Designing a minibinder against Rpo3

An arginine, long and positively charged, stands out among the polar and oily side chains of our site. It belongs to Rpo3, a subunit of DNA-directed RNA polymerase from an unclassified Candidatus Micrarchaeota.

Target sequence: MIMKIIKETEKILEFEVECMTSEANAMRRTIIGGLPIYAIDKVVFYENNSTYFDEFIAHRIGLVPMKIPMKATEDSEEVMLTLNVSDRNVYSRDIKGEGDIKVANGDIPIVKLIENQSVRTECIARVGLGRAHAKFQAGIASYTKVSDGKFKFMVESFGQMKAKDMVLKAIDLIQANLEKVENAVE

Starting binder, 68 residues: GTLRVTLNGKERTLDMSKEEFDKFMKKGLEEFGFDDDEDVPPLIVKAFLKKKGIKVKPNDKIKLSFEQ

Modelled complex:
């Protein structure tokens, strides 16, 4: 499968590809729903005397895009992060992790805290797939049919990984499944 | 058994059983998780034909039938 790149930025990839319609559909669905993506899935609250319910804060935390190492798989280990803020507004950049695991966008507002209000949490990030929950979605993908067997794709990343890497990973996942079938049947 | 493969009206035949083809299709559907997707079977068929030395072009229309 050979891609002709038309436009490439960190967040946008436009390309043409010659493939069957079923391959184009499989690629689109894998990009949207099949990429292994870290997202915060559990939040343990040690303190929350804000005016917001724990579940509201946890939901907003869970939607914060996480930067993803390219080697992440469905078997990758859970990662712990912390969020401990008092007396001021809370942003996604206040979510702290170790090593390479960090939020992709630090400017996302989480909750407003005033004087004498605090939120103290532990956050557990895990790998999931966009088809299971939107927080694990890496971006959007669409295509138009140029001619029989030729499609023009547009892919936009939410920031967890480069748009080109989303496409390359999706192709690898589809090919890996087909190779398993080819190798298991004689 | 004989599998008859038509690619855009051009016919080829493979000496094989329907059981062999069905086994391949079953394994492929298991690996992809086929619960809603009419696009997965054509991917598996293309992979099967490739394994048998038949190249499928991007705009080919594939038709299969079994004799005997």
């Amino acid at each position: 499968m050979i891609m002709k790149i038309i436009k490439e930025t960190e967040k946008i990839l436009e390309f043409e590809v010659e493939c069957m319609t079923s391959e184009a559909n499989a690629m689109r669905r894998t990009i949207i729903g099949g990429l292994p993506i870290y997202a915060i899935d559990k939040v343990v609250f040690y303190e929350n005397n804000s005016t917001y319910f724990d579940e509201f804060i946890a939901h907003r935390i869970g939607l914060v895009p996480m930067k993803i190492p390219m080697k992440a798989t469905e078997d990758s280990e859970e990662v712990m992060l912390t969020l401990n803020v008092s007396d001021r507004n809370v942003y996604s950049r206040d979510i702290k992790g170790e090593g390479d695991i960090k939020v992709a966008n630090g400017d996302i507002p989480i909750v407003k805290l005033i004087e004498n209000q605090s939120v103290r949490t532990e956050c557990i990030a895990r790998v999931g797939l966009g088809r299971a929950h939107a927080k694990f979605q890496a971006g959007i993908a669409s295509y138009t049919k140029v001619s029989d067997g030729k499609f023009k794709f547009m892919v936009e990343s939410f920031g967890q990984m480069k748009a080109k890497d989303m496409v390359l990973k999706a192709i690898d996942l589809i090919q890996a499944n087909l190779e398993k079938v080819e190798n298991a049947v004689e | 058994g004989t599998l008859r493969v038509t690619l855009n009206g051009k016919e080829r035949t493979l000496d094989m059983s329907k059981e062999e083809f069905d086994k391949f299709m079953k394994k492929g559907l298991e690996e992809f998780g086929f619960d809603d997707d009419e696009d997965v079977p054509p991917l598996i068929v293309k992979a099967f034909l490739k394994k048998k030395g038949i190249k499928v072009k991007p705009n080919d229309k594939i038709k299969l039938s079994f004799e005997q």

That arginine is the target's R29, on a helix with S22, E23 and N25, and a second target helix contributes I174 to E182. The binder meets them mainly with its own first two helices. Every structure, gain, loss and tie here is a computed estimate, never a measurement. Substitutions are always in the binder, and each trial is compared with the baseline, the best design so far.

1. F24E with D39L sharply decreases predicted affinity. In the baseline, the binder's F24 rests on the target's V181, E182 and V185, while its D39 hydrogen-bonds to N25 and forms a salt bridge with R29. No reliable pose emerges. Glutamate may be repelled by E182, and leucine cannot make aspartate's polar bonds, so either could be responsible.

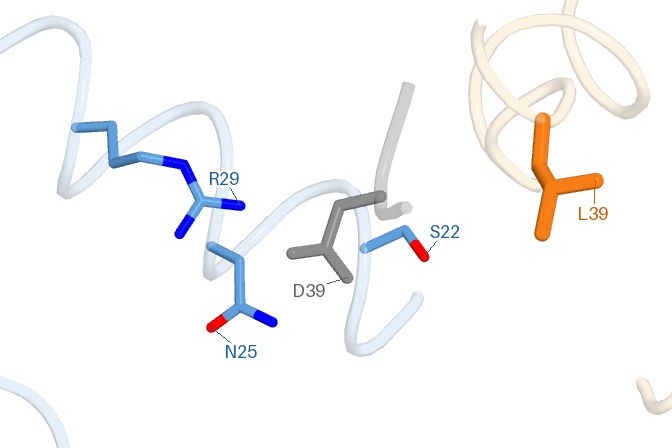
D39L is overlaid on the earlier pose near S22, N25 and R29, with the old side chain gray, the new one orange and target residues blue. Dashes in these pictures mark polar contacts in a single prediction; the description keeps to bonds found in a majority of the models.

2. F32K, K50R, K51I and N59A together are predicted to be very damaging, leaving the pose uncertain. F32 had covered the target's I174, N177 and L178, and K51 had hydrogen-bonded to the backbone of E182 and V185. Putting a charge on a largely oily patch is one plausible cause among several.

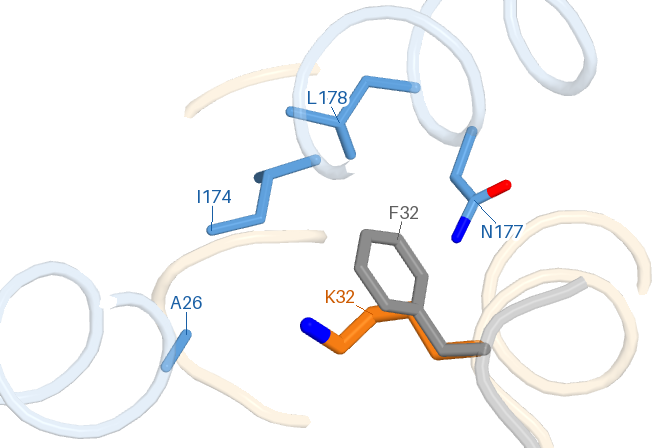
F32K is overlaid on the earlier pose near A26, I174, N177 and L178.

3. F32L with P42E is predicted to be tolerated, with no clear gain, so the baseline stands. Leucine keeps the target's N177 and L178 but loses I174. In the binder's second helix, E42 reaches M20 and hydrogen-bonds to S22. Gains and losses may be cancelling.

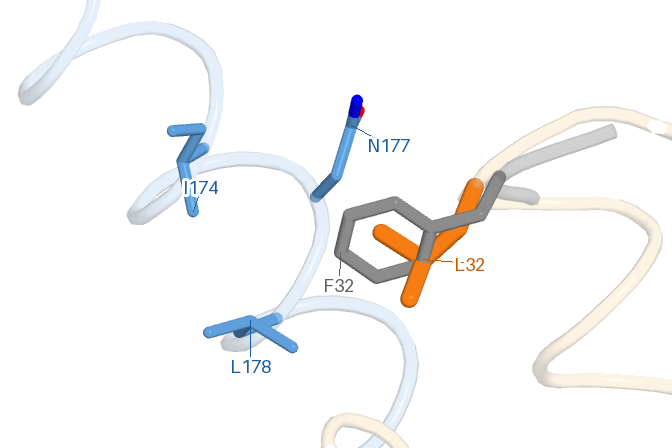
F32L is shown with I174, N177 and L178.

4. F32L with K46L is predicted to diminish binding greatly, and no dependable pose results. Since F32L was just tolerated in another pairing, suspicion falls on K46L. The binder's lysine lay along M20 and formed a salt bridge with E23, which leucine cannot do.

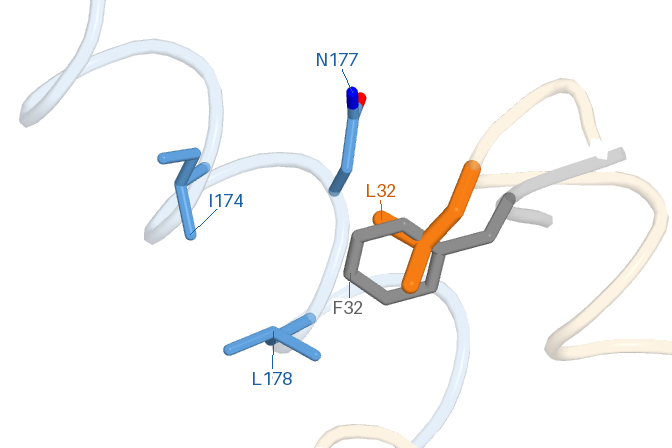
F32L appears beside I174, N177 and L178.

5. With P58I and I62V, predicted affinity decreases and the placement becomes doubtful. The binder's loop residue P58 sat against the target's E18, C19 and G149, while I62 grazed M20. Proline's rigidity may help shape that loop, though the substitutions are not separated.

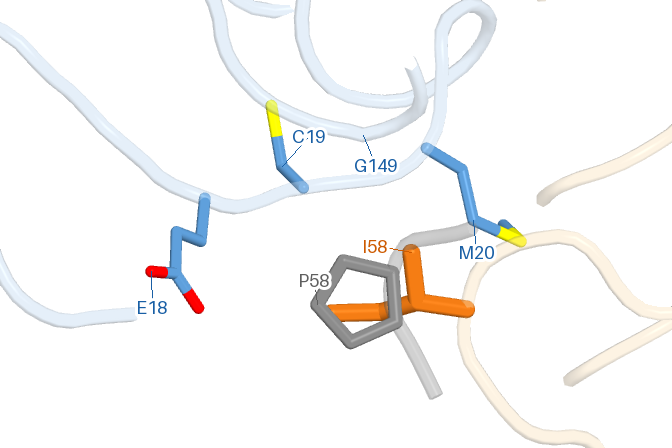
P58I is shown with E18, C19, M20 and G149.

6. D37L alone is predicted to be severely damaging. This aspartate in the binder's second helix formed a salt bridge with our arginine, R29. Leucine has no charge to offer, which may be why the binder finds no convincing position.

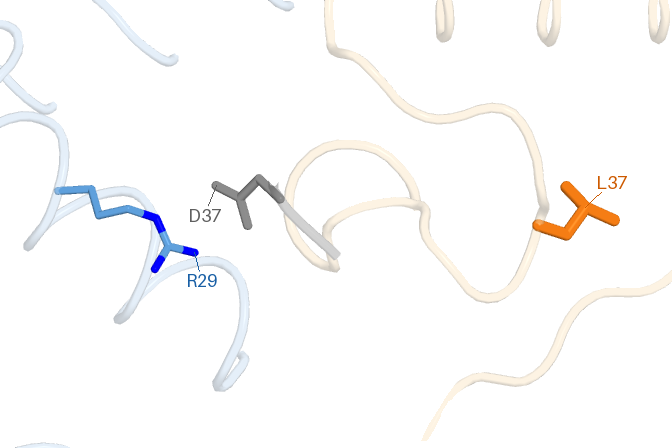
D37L is overlaid on the earlier pose beside R29.

7. K27E with D39E lowers predicted affinity steeply, with no trustworthy pose. The binder's K27 lay over V181, A184 and V185, and its charge is now reversed. Position 39 stays negative but grows longer, perhaps too long to fit against S22 and N25.

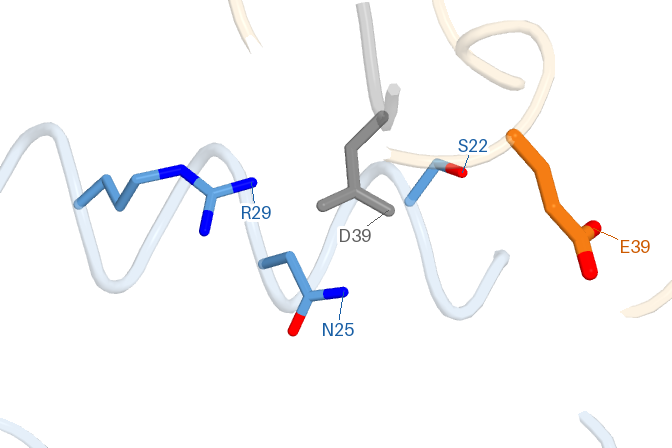
D39E is overlaid on the earlier pose near S22, N25 and R29.

8. D37I is predicted to diminish binding heavily, again leaving the pose unresolved. Differently shaped hydrophobic residues fare alike here, which suggests that what matters is the lost charge facing R29.

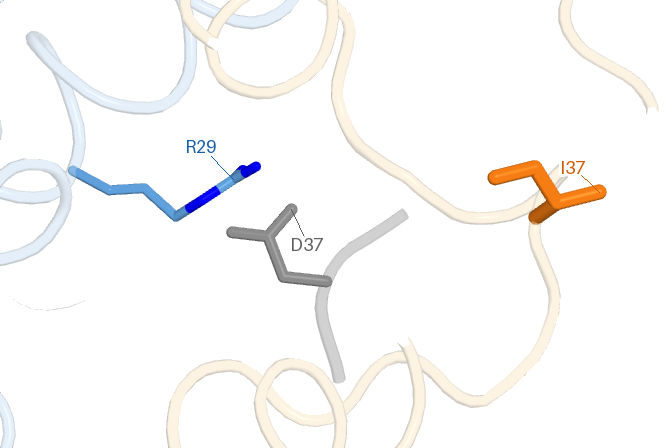
D37I is overlaid on the earlier pose beside R29.

9. P42I with D60S is predicted to boost binding, and both enter the baseline. Isoleucine keeps proline's contact with S22 and extends to the target's M20, which the binder's V56 now meets and S60 brushes. Better nonpolar cover for this methionine is a plausible reason, though neither substitution is tested alone.

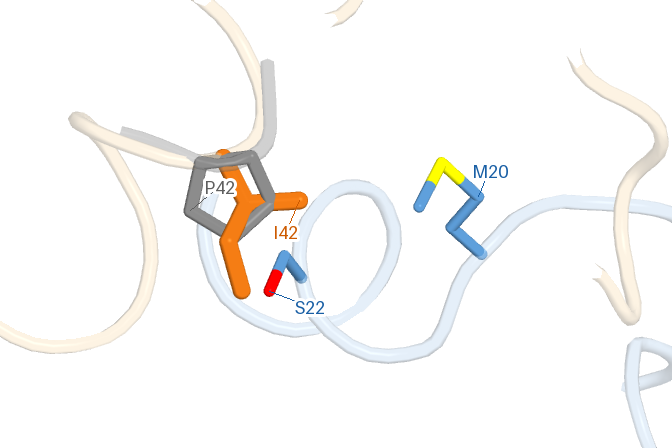
P42I is shown with M20 and S22.

10. G28W, D39Q, A47N and K52M together bring a large decrease in predicted affinity, and no credible pose. The baseline's D39 hydrogen-bonds to both S22 and N25 and pairs with R29, whereas glutamine is longer and neutral. Tryptophan also adds great bulk near V181, so the cause remains open.

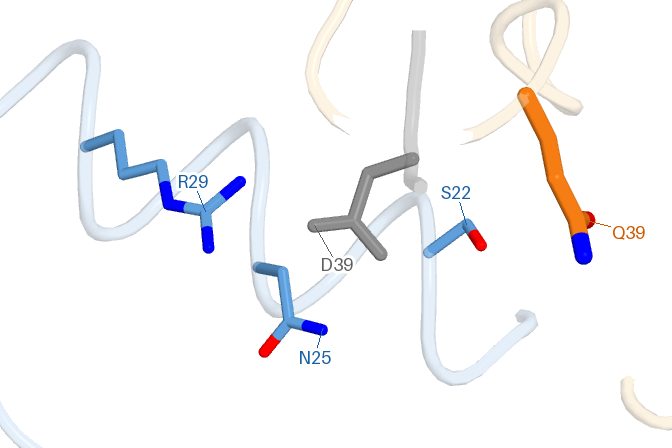
D39Q is overlaid on the earlier pose near S22, N25 and R29.

11. F32L, now alone, is predicted to be advantageous and is kept. Leucine only skims R131, I174, N177 and L178, while the binder's F34 shifts from R131 to A26. The smaller side chain may let its neighbor settle, but the contacts do not clearly explain the gain.

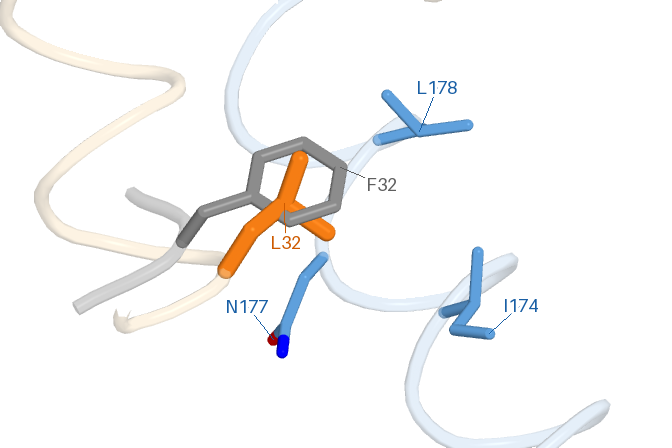
F32L is drawn against I174, N177 and L178.

12. E31D with D39N is predicted to be highly damaging, and the pose is uncertain. Shortening the binder's E31 may break its salt bridge with K180. Asparagine keeps roughly the shape of D39 but removes the charge that paired with R29.

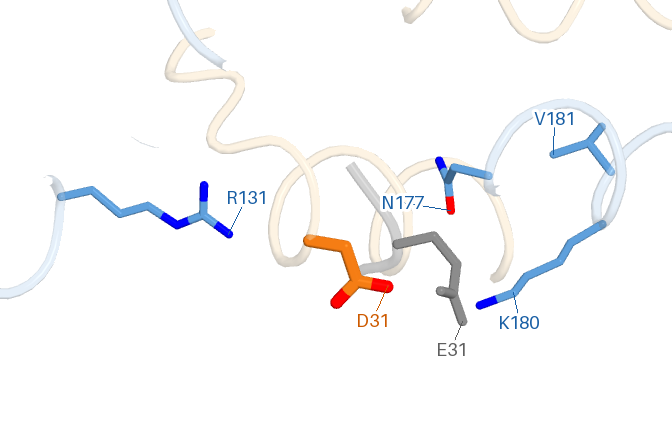
E31D is shown with R131, N177, K180 and V181.

13. After L43Q, predicted affinity falls a long way, with no reliable placement. The binder's leucine, in its second helix, pressed against S22 and E23. Although those target residues are polar, a nonpolar side chain seems to fit better against them than an amide.

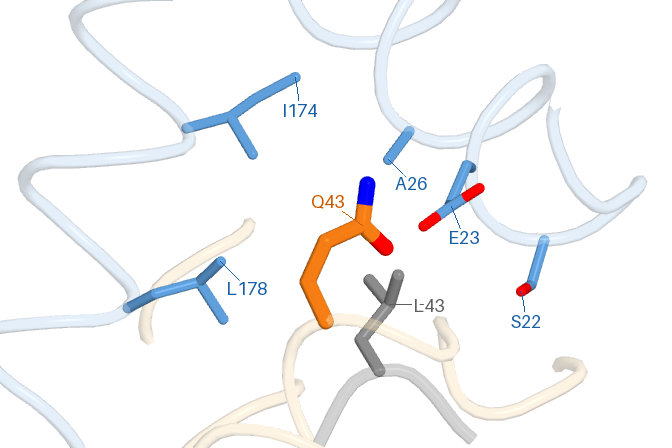
L43Q is shown with S22, E23, A26, I174 and L178.

14. K18Q, E31L, A47F and N59T together increase predicted affinity, and all are carried forward. The binder's F47 spreads over L178, E179 and E182, where alanine met only E182. L31 gives up the salt bridge but still lies against K180 and keeps its backbone hydrogen bond to N177. T59 stays on D148, and Q18 makes no lasting contact. The added packing is an attractive explanation, but the credit is shared.

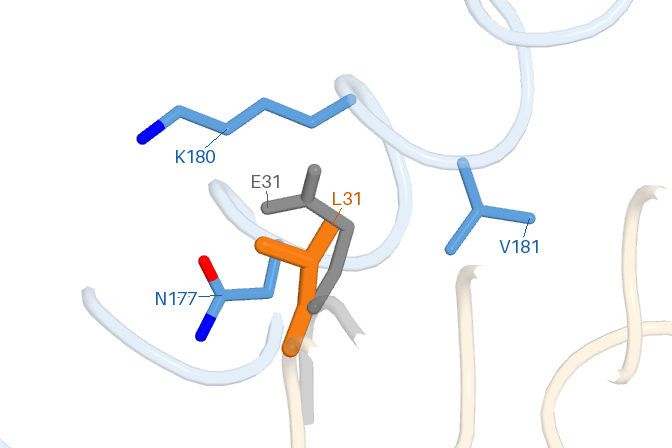
E31L is shown with N177, K180 and V181.

15. G33L with L43Y is predicted to diminish binding substantially. Both make new contacts: L33 with R29, N177 and L178, and Y43 with A26 and L178. However, the binder's D39 loses its hold on N25, and F34 leaves R29. The extra bulk may displace more useful interactions.

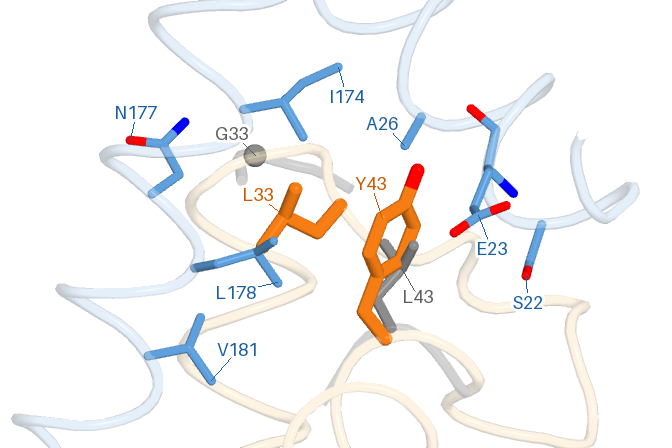
L43Y and G33L are shown with S22, E23, A26, I174, N177, L178 and V181.

16. F24R with P41A is predicted to be advantageous, giving a new baseline. In the binder's first helix, arginine preserves the packing on V181, E182 and V185 and adds hydrogen bonds to the backbone of V181 and E182. Its long stem and polar tip seem suited to this helix end. Position 41 has no steady target contact, but could matter through the fold.

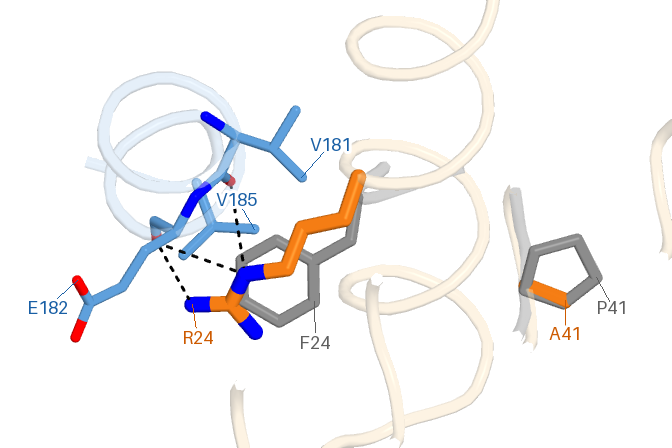
F24R and P41A are shown with V181, E182 and V185.

17. With F34M and Q68N, predicted affinity increases, and both are retained. In the binder's loop, methionine keeps A26 and R29 and adds N25, while the backbone of G33 gains a hydrogen bond to R29. A flexible side chain may fit here better than a ring. Position 68 stays out of steady contact.

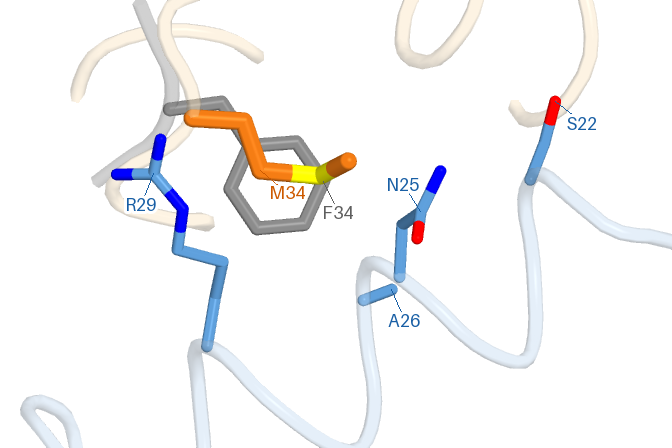
F34M is shown with S22, N25, A26 and R29.

18. K23I, F48V, I54V and K63T together leave predicted affinity about unchanged, and are not adopted. The binder's I23 adds A184 to its contact with V185, but V48 hardly reaches E182. R24 trades its backbone hydrogen bonds for a salt bridge with E182, so the changes may offset one another.

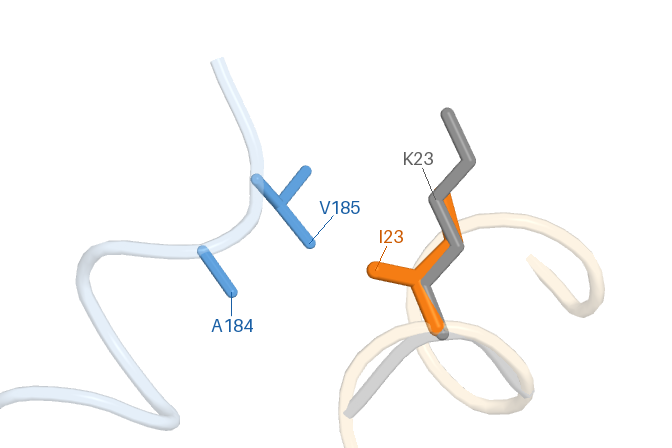
K23I is shown with A184 and V185.

The best design is therefore the one from trial 17, with a confidently modelled interface and predicted binding far better than at the start.

Final sequence: GTLRVTLNGKERTLDMSQEEFDKRMKKGLELLGMDDDEDVAILIVKFFLKKKGIKVKPTSKIKLSFEN

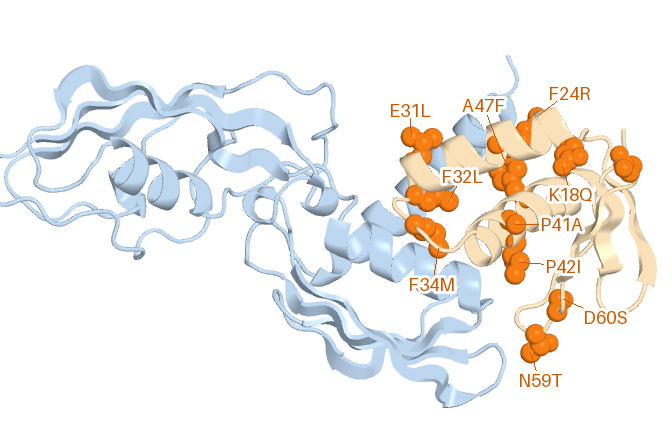
The final complex shows the target in pale blue and the binder in pale orange, with side chains that differ from the start as orange spheres.

So what does this target want? Around R29, the predictions favor acidic binder residues. Hydrophobic replacements for D37 fare badly, although in the final model it is D35 that makes the salt bridge. They also favor keeping D39 against S22 and N25, where every replacement fares poorly, though always alongside other substitutions. K46 supplies a positive partner for E23.

Elsewhere, the predictions favor nonpolar side chains of fitting size: I42 on M20, L43 on S22 and E23, M34 beside A26, L31 along K180, L32 near I174 and F47 over L178. Arginine at binder position 24 suits the helix end at V181 and E182, and P58 is worth keeping against C19. Many of these preferences rest on combined substitutions. The changes to avoid are removing the charge at 37, placing glutamine at 43, and crowding positions 33 and 43 together, even when the bulk brings new contacts.